# Nanobody variants against Arabidopsis cysteine-rich repeat secretory protein 55

Target, the Gnk2-homologous domain of this Arabidopsis thaliana protein: DSIWQLCNTNSNISASSQVSKNIDSLLATLVSKTPSKGFKTTTSSSYNNKEKVYGLAQCRGDISNTDCSTCIQDAAKKIREVCQNQSDSRILYDFCFLRYSQENF

Starting nanobody (VHH): QLQLVETGGGLVKPGGSLRLSCVVSGFTVSFHAMAWVRQAPGKELEWVSSIIDILGVTYYEDSVKGRFTISTDNAKNTLYLQMSSLKPEDTAVYYCARLRRRGGVFYFDHWGQGTQVTVSS

The site combined the target's N-terminal stretch, D1 to L6, with Q58 to R60 and a strand-loop-strand segment from R90 to F97. In the starting complex, side chains from all three CDRs gathered around target W4. CDR2 also reached target R90, L92 and F97, while CDR3 met target S2 and D94. Residues are numbered sequentially along each chain, not by an antibody scheme.

Nothing was measured in a lab: all structures and outcomes were computed. Each mutant carried one edit to the binder and was compared with the running best.

## F to L at position 31

Carrying F to L at position 31, the modelled complex appeared far less stable than the starting one. Binder F31, in CDR1, had only grazed target Q58 and L92, yet with leucine no reliable binding pose emerged. Such light contacts did not explain so large a loss. F31 stayed.

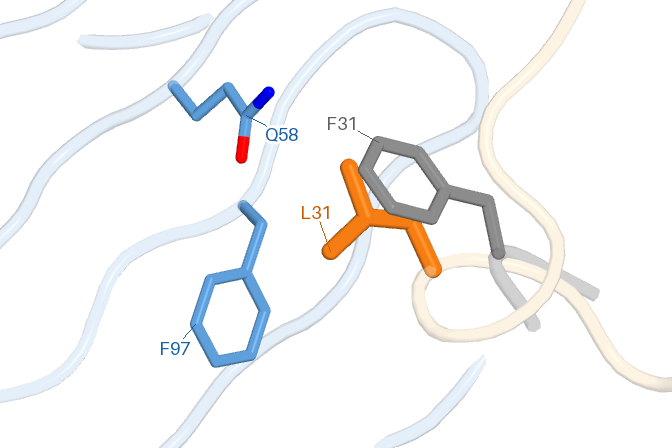
F to L at binder position 31, with the old side chain in gray, the new one in orange, and target Q58 and F97 in blue. Only one of the repeated predictions is pictured each time, with dashes for its possible hydrogen bonds; the text counts only contacts that most of the models share.

## R to E at position 100

Swapped into the running best, R to E at position 100 severely impaired predicted binding. Binder R100, in CDR3, had rested against target S2 and formed a salt bridge with target D94. The mutant could not be placed with confidence, probably because the edit turned an attraction into repulsion between two carboxylates.

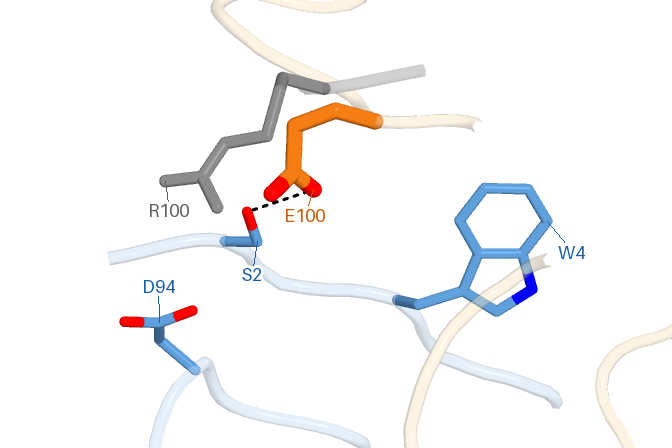
R to E at binder position 100, with target S2, W4 and D94.

## R to W at position 101

The R to W edit at position 101 badly compromised predicted affinity. Binder R101, also in CDR3, had made a backbone hydrogen bond to target S2 and lain against target W4. Tryptophan gave no dependable pose, which suggested that a rigid double ring could not follow the path of the slender, flexible arginine.

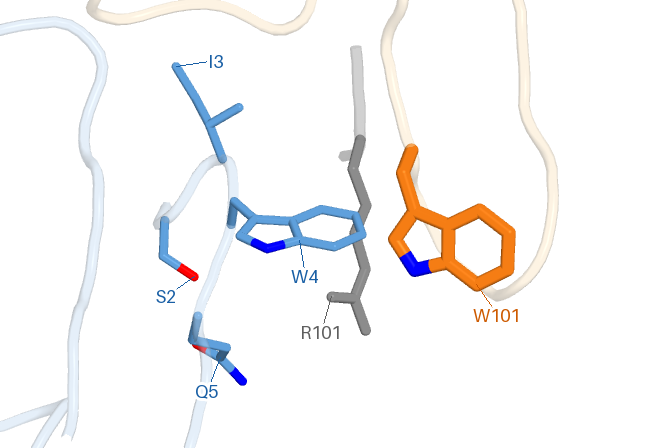
R to W at binder position 101, with target S2, I3, W4 and Q5.

## R to K at position 100

With R to K at position 100, the modelled complex appeared about as stable as the running best. Lysine lost the packing against target S2 but preserved the salt bridge to target D94. Set beside the glutamate mutant, this implied that positive charge mattered more here than arginine's exact shape. The starting design remained the running best.

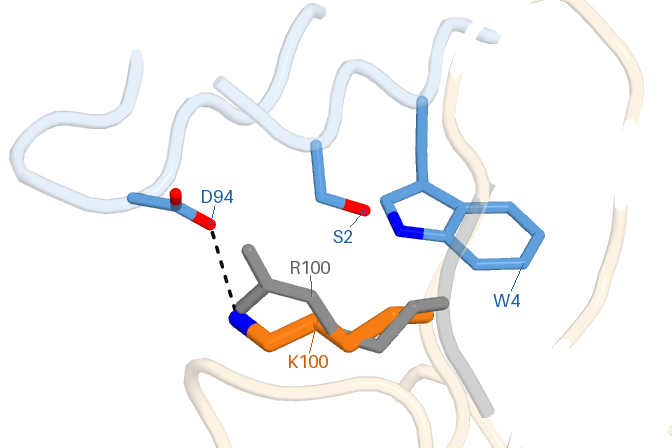
R to K at binder position 100, with target S2, W4 and D94.

## F to V at position 106

Introduced into the running best, F to V at position 106 boosted predicted binding, and the edit was carried forward. Both side chains at this CDR3 position packed against target W4. With valine, binder R101 also gained a backbone-to-backbone hydrogen bond with target I3. The smaller hydrophobic residue may have let the loop settle closer to the target's N-terminal stretch.

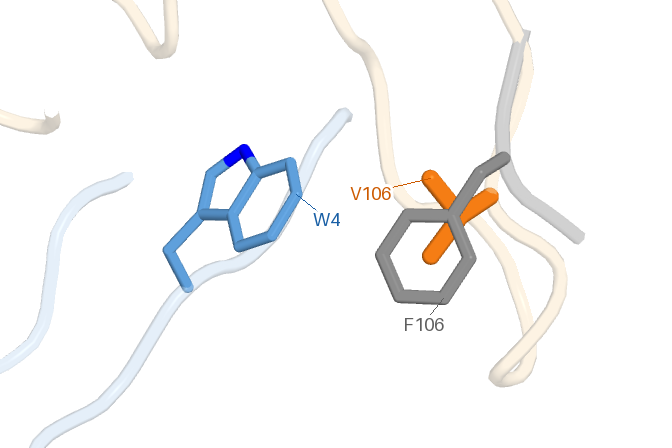
F to V at binder position 106, with target W4.

## R to W at position 101, alongside V106

The R to W edit at position 101, now combined with V106, again sharply reduced predicted affinity. By this point binder R101 had backbone hydrogen bonds with both target S2 and I3, besides its contact with W4. The mutant had no trustworthy pose, so the smaller residue at position 106 had apparently done nothing to accommodate tryptophan.

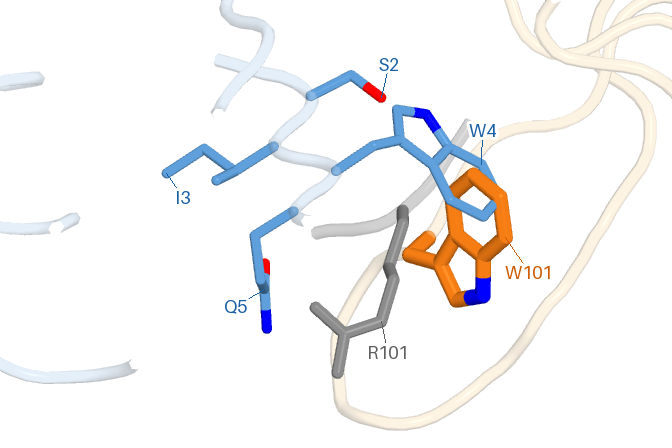
R to W at binder position 101, laid onto the earlier design's pose, with target S2, I3, W4 and Q5.

## I to D at position 54

Carrying I to D at position 54, the complex was predicted to be far less stable than the running best. Binder I54, in CDR2, had sat against the hydrophobic pair of target L92 and F97. Aspartate yielded no convincing pose. A likely reason was the cost of stripping water from a charged group against a nonpolar surface.

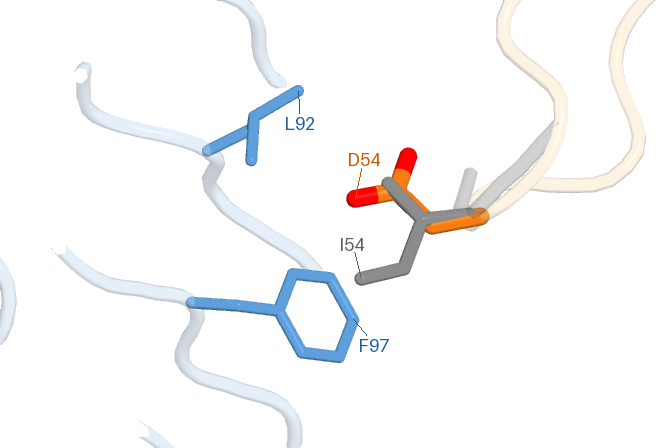
I to D at binder position 54, overlaid on the earlier design's pose, with target L92 and F97.

## I to N at position 54

Placed in the running best, I to N at position 54 impaired predicted binding, though less than aspartate had. Asparagine still touched target L92 and F97, as isoleucine did. Its neutral amide seemed to fit the space while making a poorer partner for two hydrophobic side chains, so the same contacts did not bring the same outcome.

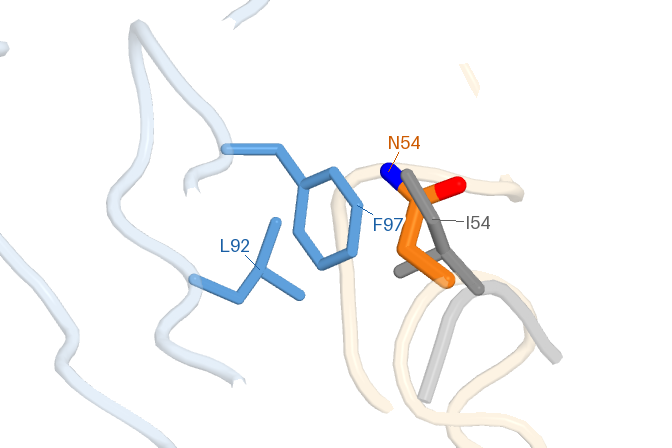
I to N at binder position 54, with target L92 and F97.

## L to W at position 55

The L to W edit at position 55 greatly weakened computed affinity. Binder L55, in CDR2, had nestled against target W4 and R90 and made a backbone hydrogen bond to R90. The mutant's placement was uncertain. The indole ring was plausibly too large to fit there while leaving the backbone within bonding reach.

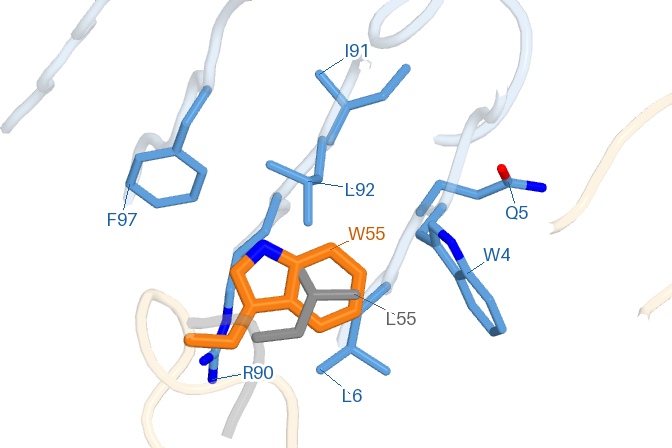
L to W at binder position 55, with target W4, Q5, L6, R90, I91, L92 and F97.

## A to W at position 33

With A to W at position 33, the modelled complex looked much less stable than the running best. Binder A33, in CDR1, had touched target W4, and no reliable pose was found after the edit. Where an alanine already reaches the target there is often little spare room, so tryptophan probably competed for the space that W4 occupied.

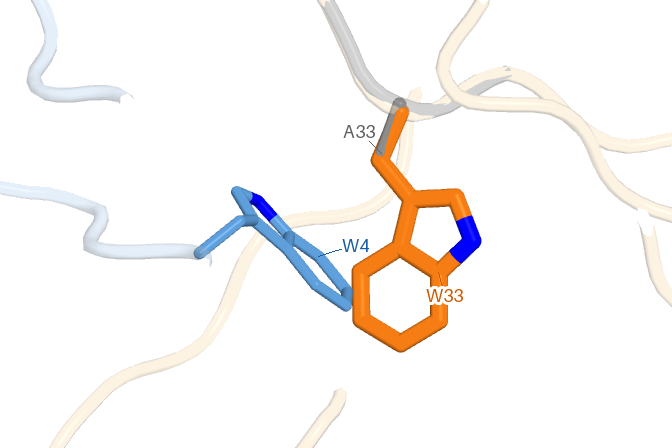
A to W at binder position 33, laid onto the earlier design's pose, with target W4.

## F to K at position 31

Swapped into the running best, F to K at position 31 strongly impaired predicted binding. Binder F31 had still only brushed target Q58 and L92, and the lysine mutant could not be positioned reliably. Since hydrophobic leucine had also fared badly, the aromatic ring itself may have mattered, perhaps in shaping CDR1, although these contacts did not establish that.

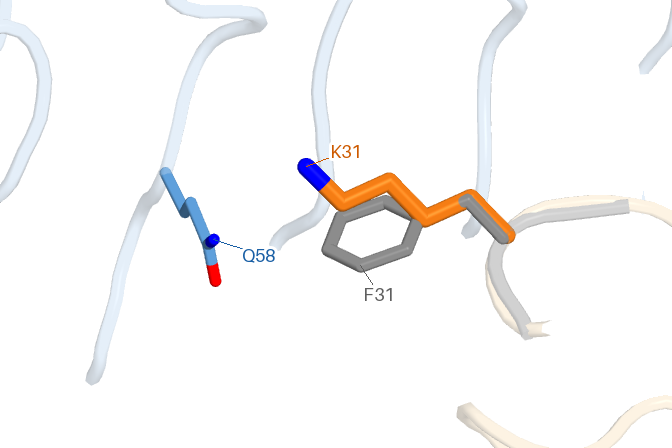
F to K at binder position 31, overlaid on the earlier design's pose, with target Q58.

## I to W at position 54

The I to W edit at position 54 severely compromised predicted affinity. Isoleucine had packed against target L92 and F97, whereas tryptophan left the complex without a credible pose. Hydrophobic character alone was apparently not enough, and the patch seemed to limit size as well.

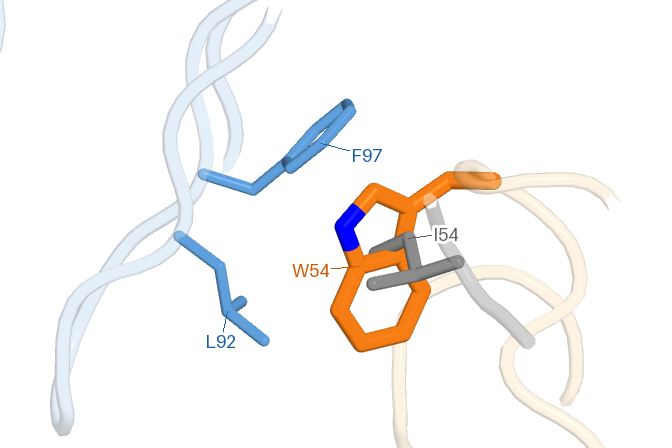
I to W at binder position 54, with target L92 and F97.

## I to L at position 54

Carrying I to L at position 54, the modelled complex appeared more stable, and this mutant became the running best. Leucine kept the contact with target F97 but no longer packed against target L92, so the contacts alone did not account for the gain. Leucine matches isoleucine in size but branches farther from the backbone, which may have allowed an easier fit.

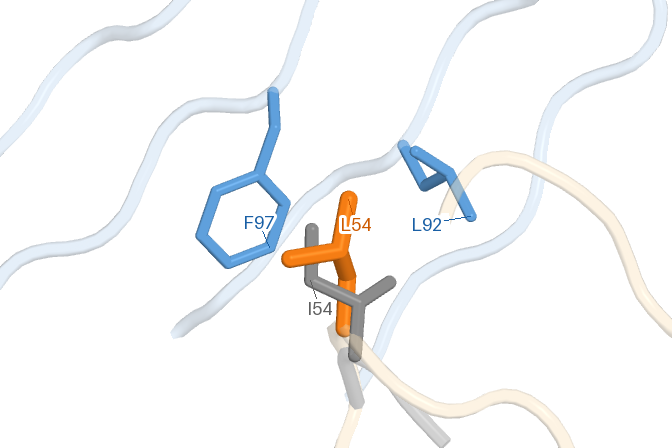
I to L at binder position 54, with target L92 and F97.

## L to F at position 54

Made in the new running best, L to F at position 54 sharply lowered predicted binding. Binder L54 had leaned on target F97. Two phenylalanines can stack in principle, but this mutant produced no dependable pose. Together with the tryptophan result, it suggested that aromatic rings were too bulky or rigid here. L54 was retained.

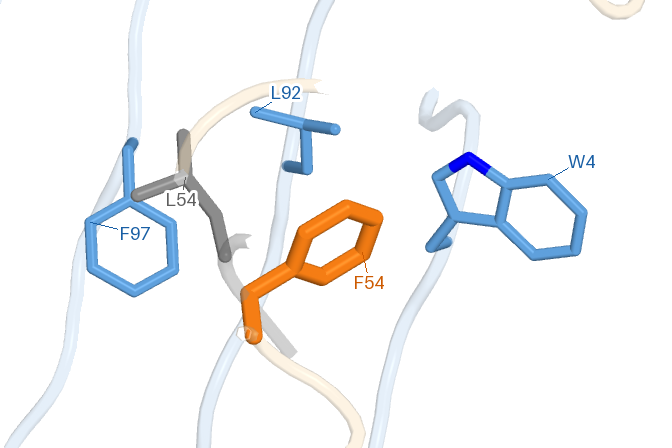
L to F at binder position 54, with target W4, L92 and F97.

## R to H at position 102

The R to H edit at position 102 left predicted affinity about the same. Binder R102, in CDR3, had made only glancing contact with target D1 and S2. Histidine packed against D1 and hydrogen-bonded to its backbone. Contacts at an exposed end of a chain compete with water, which may be why these added little. The running best kept R102.

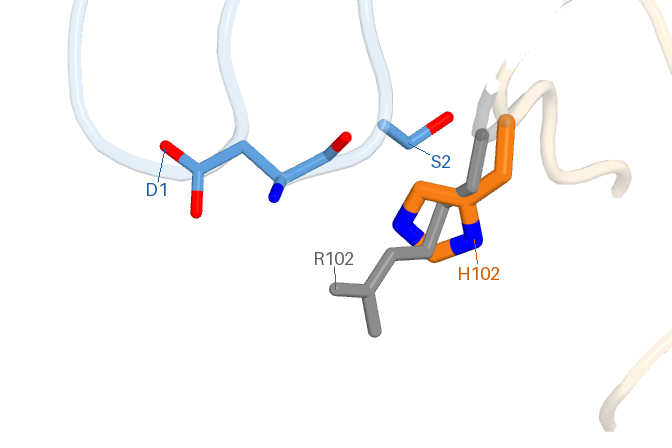
R to H at binder position 102, with target D1 and S2.

## H to S at position 32

With H to S at position 32, the complex was predicted to be more stable than the running best, and the edit was kept. Binder H32, in CDR1, had lightly touched target L92 and D94, while serine skimmed only L92. Elsewhere, binder R101 gained a hydrogen bond to target Q5. The benefit was probably indirect, with the smaller side chain allowing the loops to seat better.

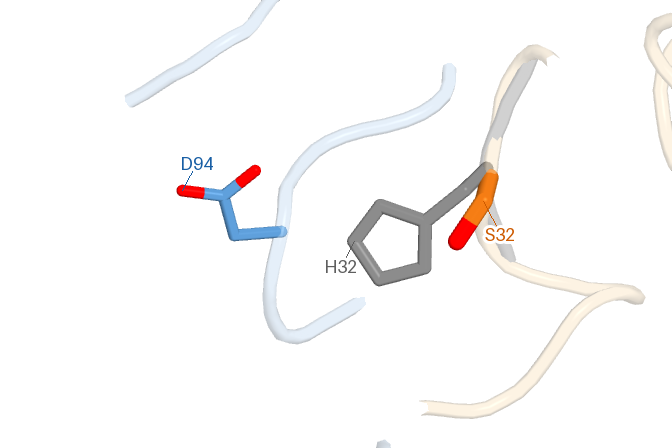
H to S at binder position 32, with target D94.

## The final design

Best sequence overall: QLQLVETGGGLVKPGGSLRLSCVVSGFTVSFSAMAWVRQAPGKELEWVSSIIDLLGVTYYEDSVKGRFTISTDNAKNTLYLQMSSLKPEDTAVYYCARLRRRGGVVYFDHWGQGTQVTVSS

This design carried three edits: H to S at position 32, I to L at position 54 and F to V at position 106. Its predicted binding was far better than that of the start, and its interface was modelled with confidence. Binder F31, though unchanged, now packed against target Q58, R60, L92, F95 and C96, and binder R102 lay against target D1.

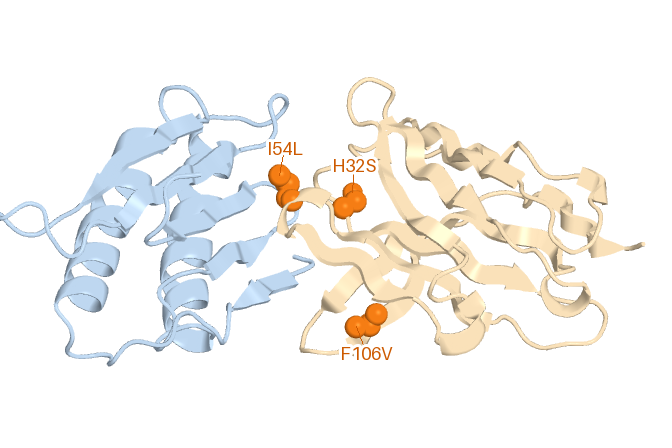
The whole final complex, with the target in pale blue, the binder in pale orange and the side chains that differ from the start as orange spheres.

## What this target wants from a binder

The predictions favored a close fit around target W4, built from binder A33, I52, L55, L99, R101 and V106, with binder V57 resting on target L6. Modest side chains suited positions 33, 55 and 106, and valine did better than phenylalanine at the last of these. Arginine suited position 101, where it ended up hydrogen-bonded to target S2, I3 and Q5.

At binder position 100, the models preferred a positive charge facing target D94, from either arginine or lysine. At position 54 they preferred a medium-sized aliphatic residue against target F97, with leucine ahead of isoleucine. In CDR1 they favored phenylalanine at position 31 and the small serine at 32.

The choices predicted to hurt binding were tryptophan at binder positions 33, 55 and 101, a negative charge at 100, polar or aromatic residues at 54, and leucine or lysine at 31. None of the retained edits enlarged a side chain: overall, the predictions favored keeping the salt bridge and backbone hydrogen bonds while leaving room for the target's own aromatic rings.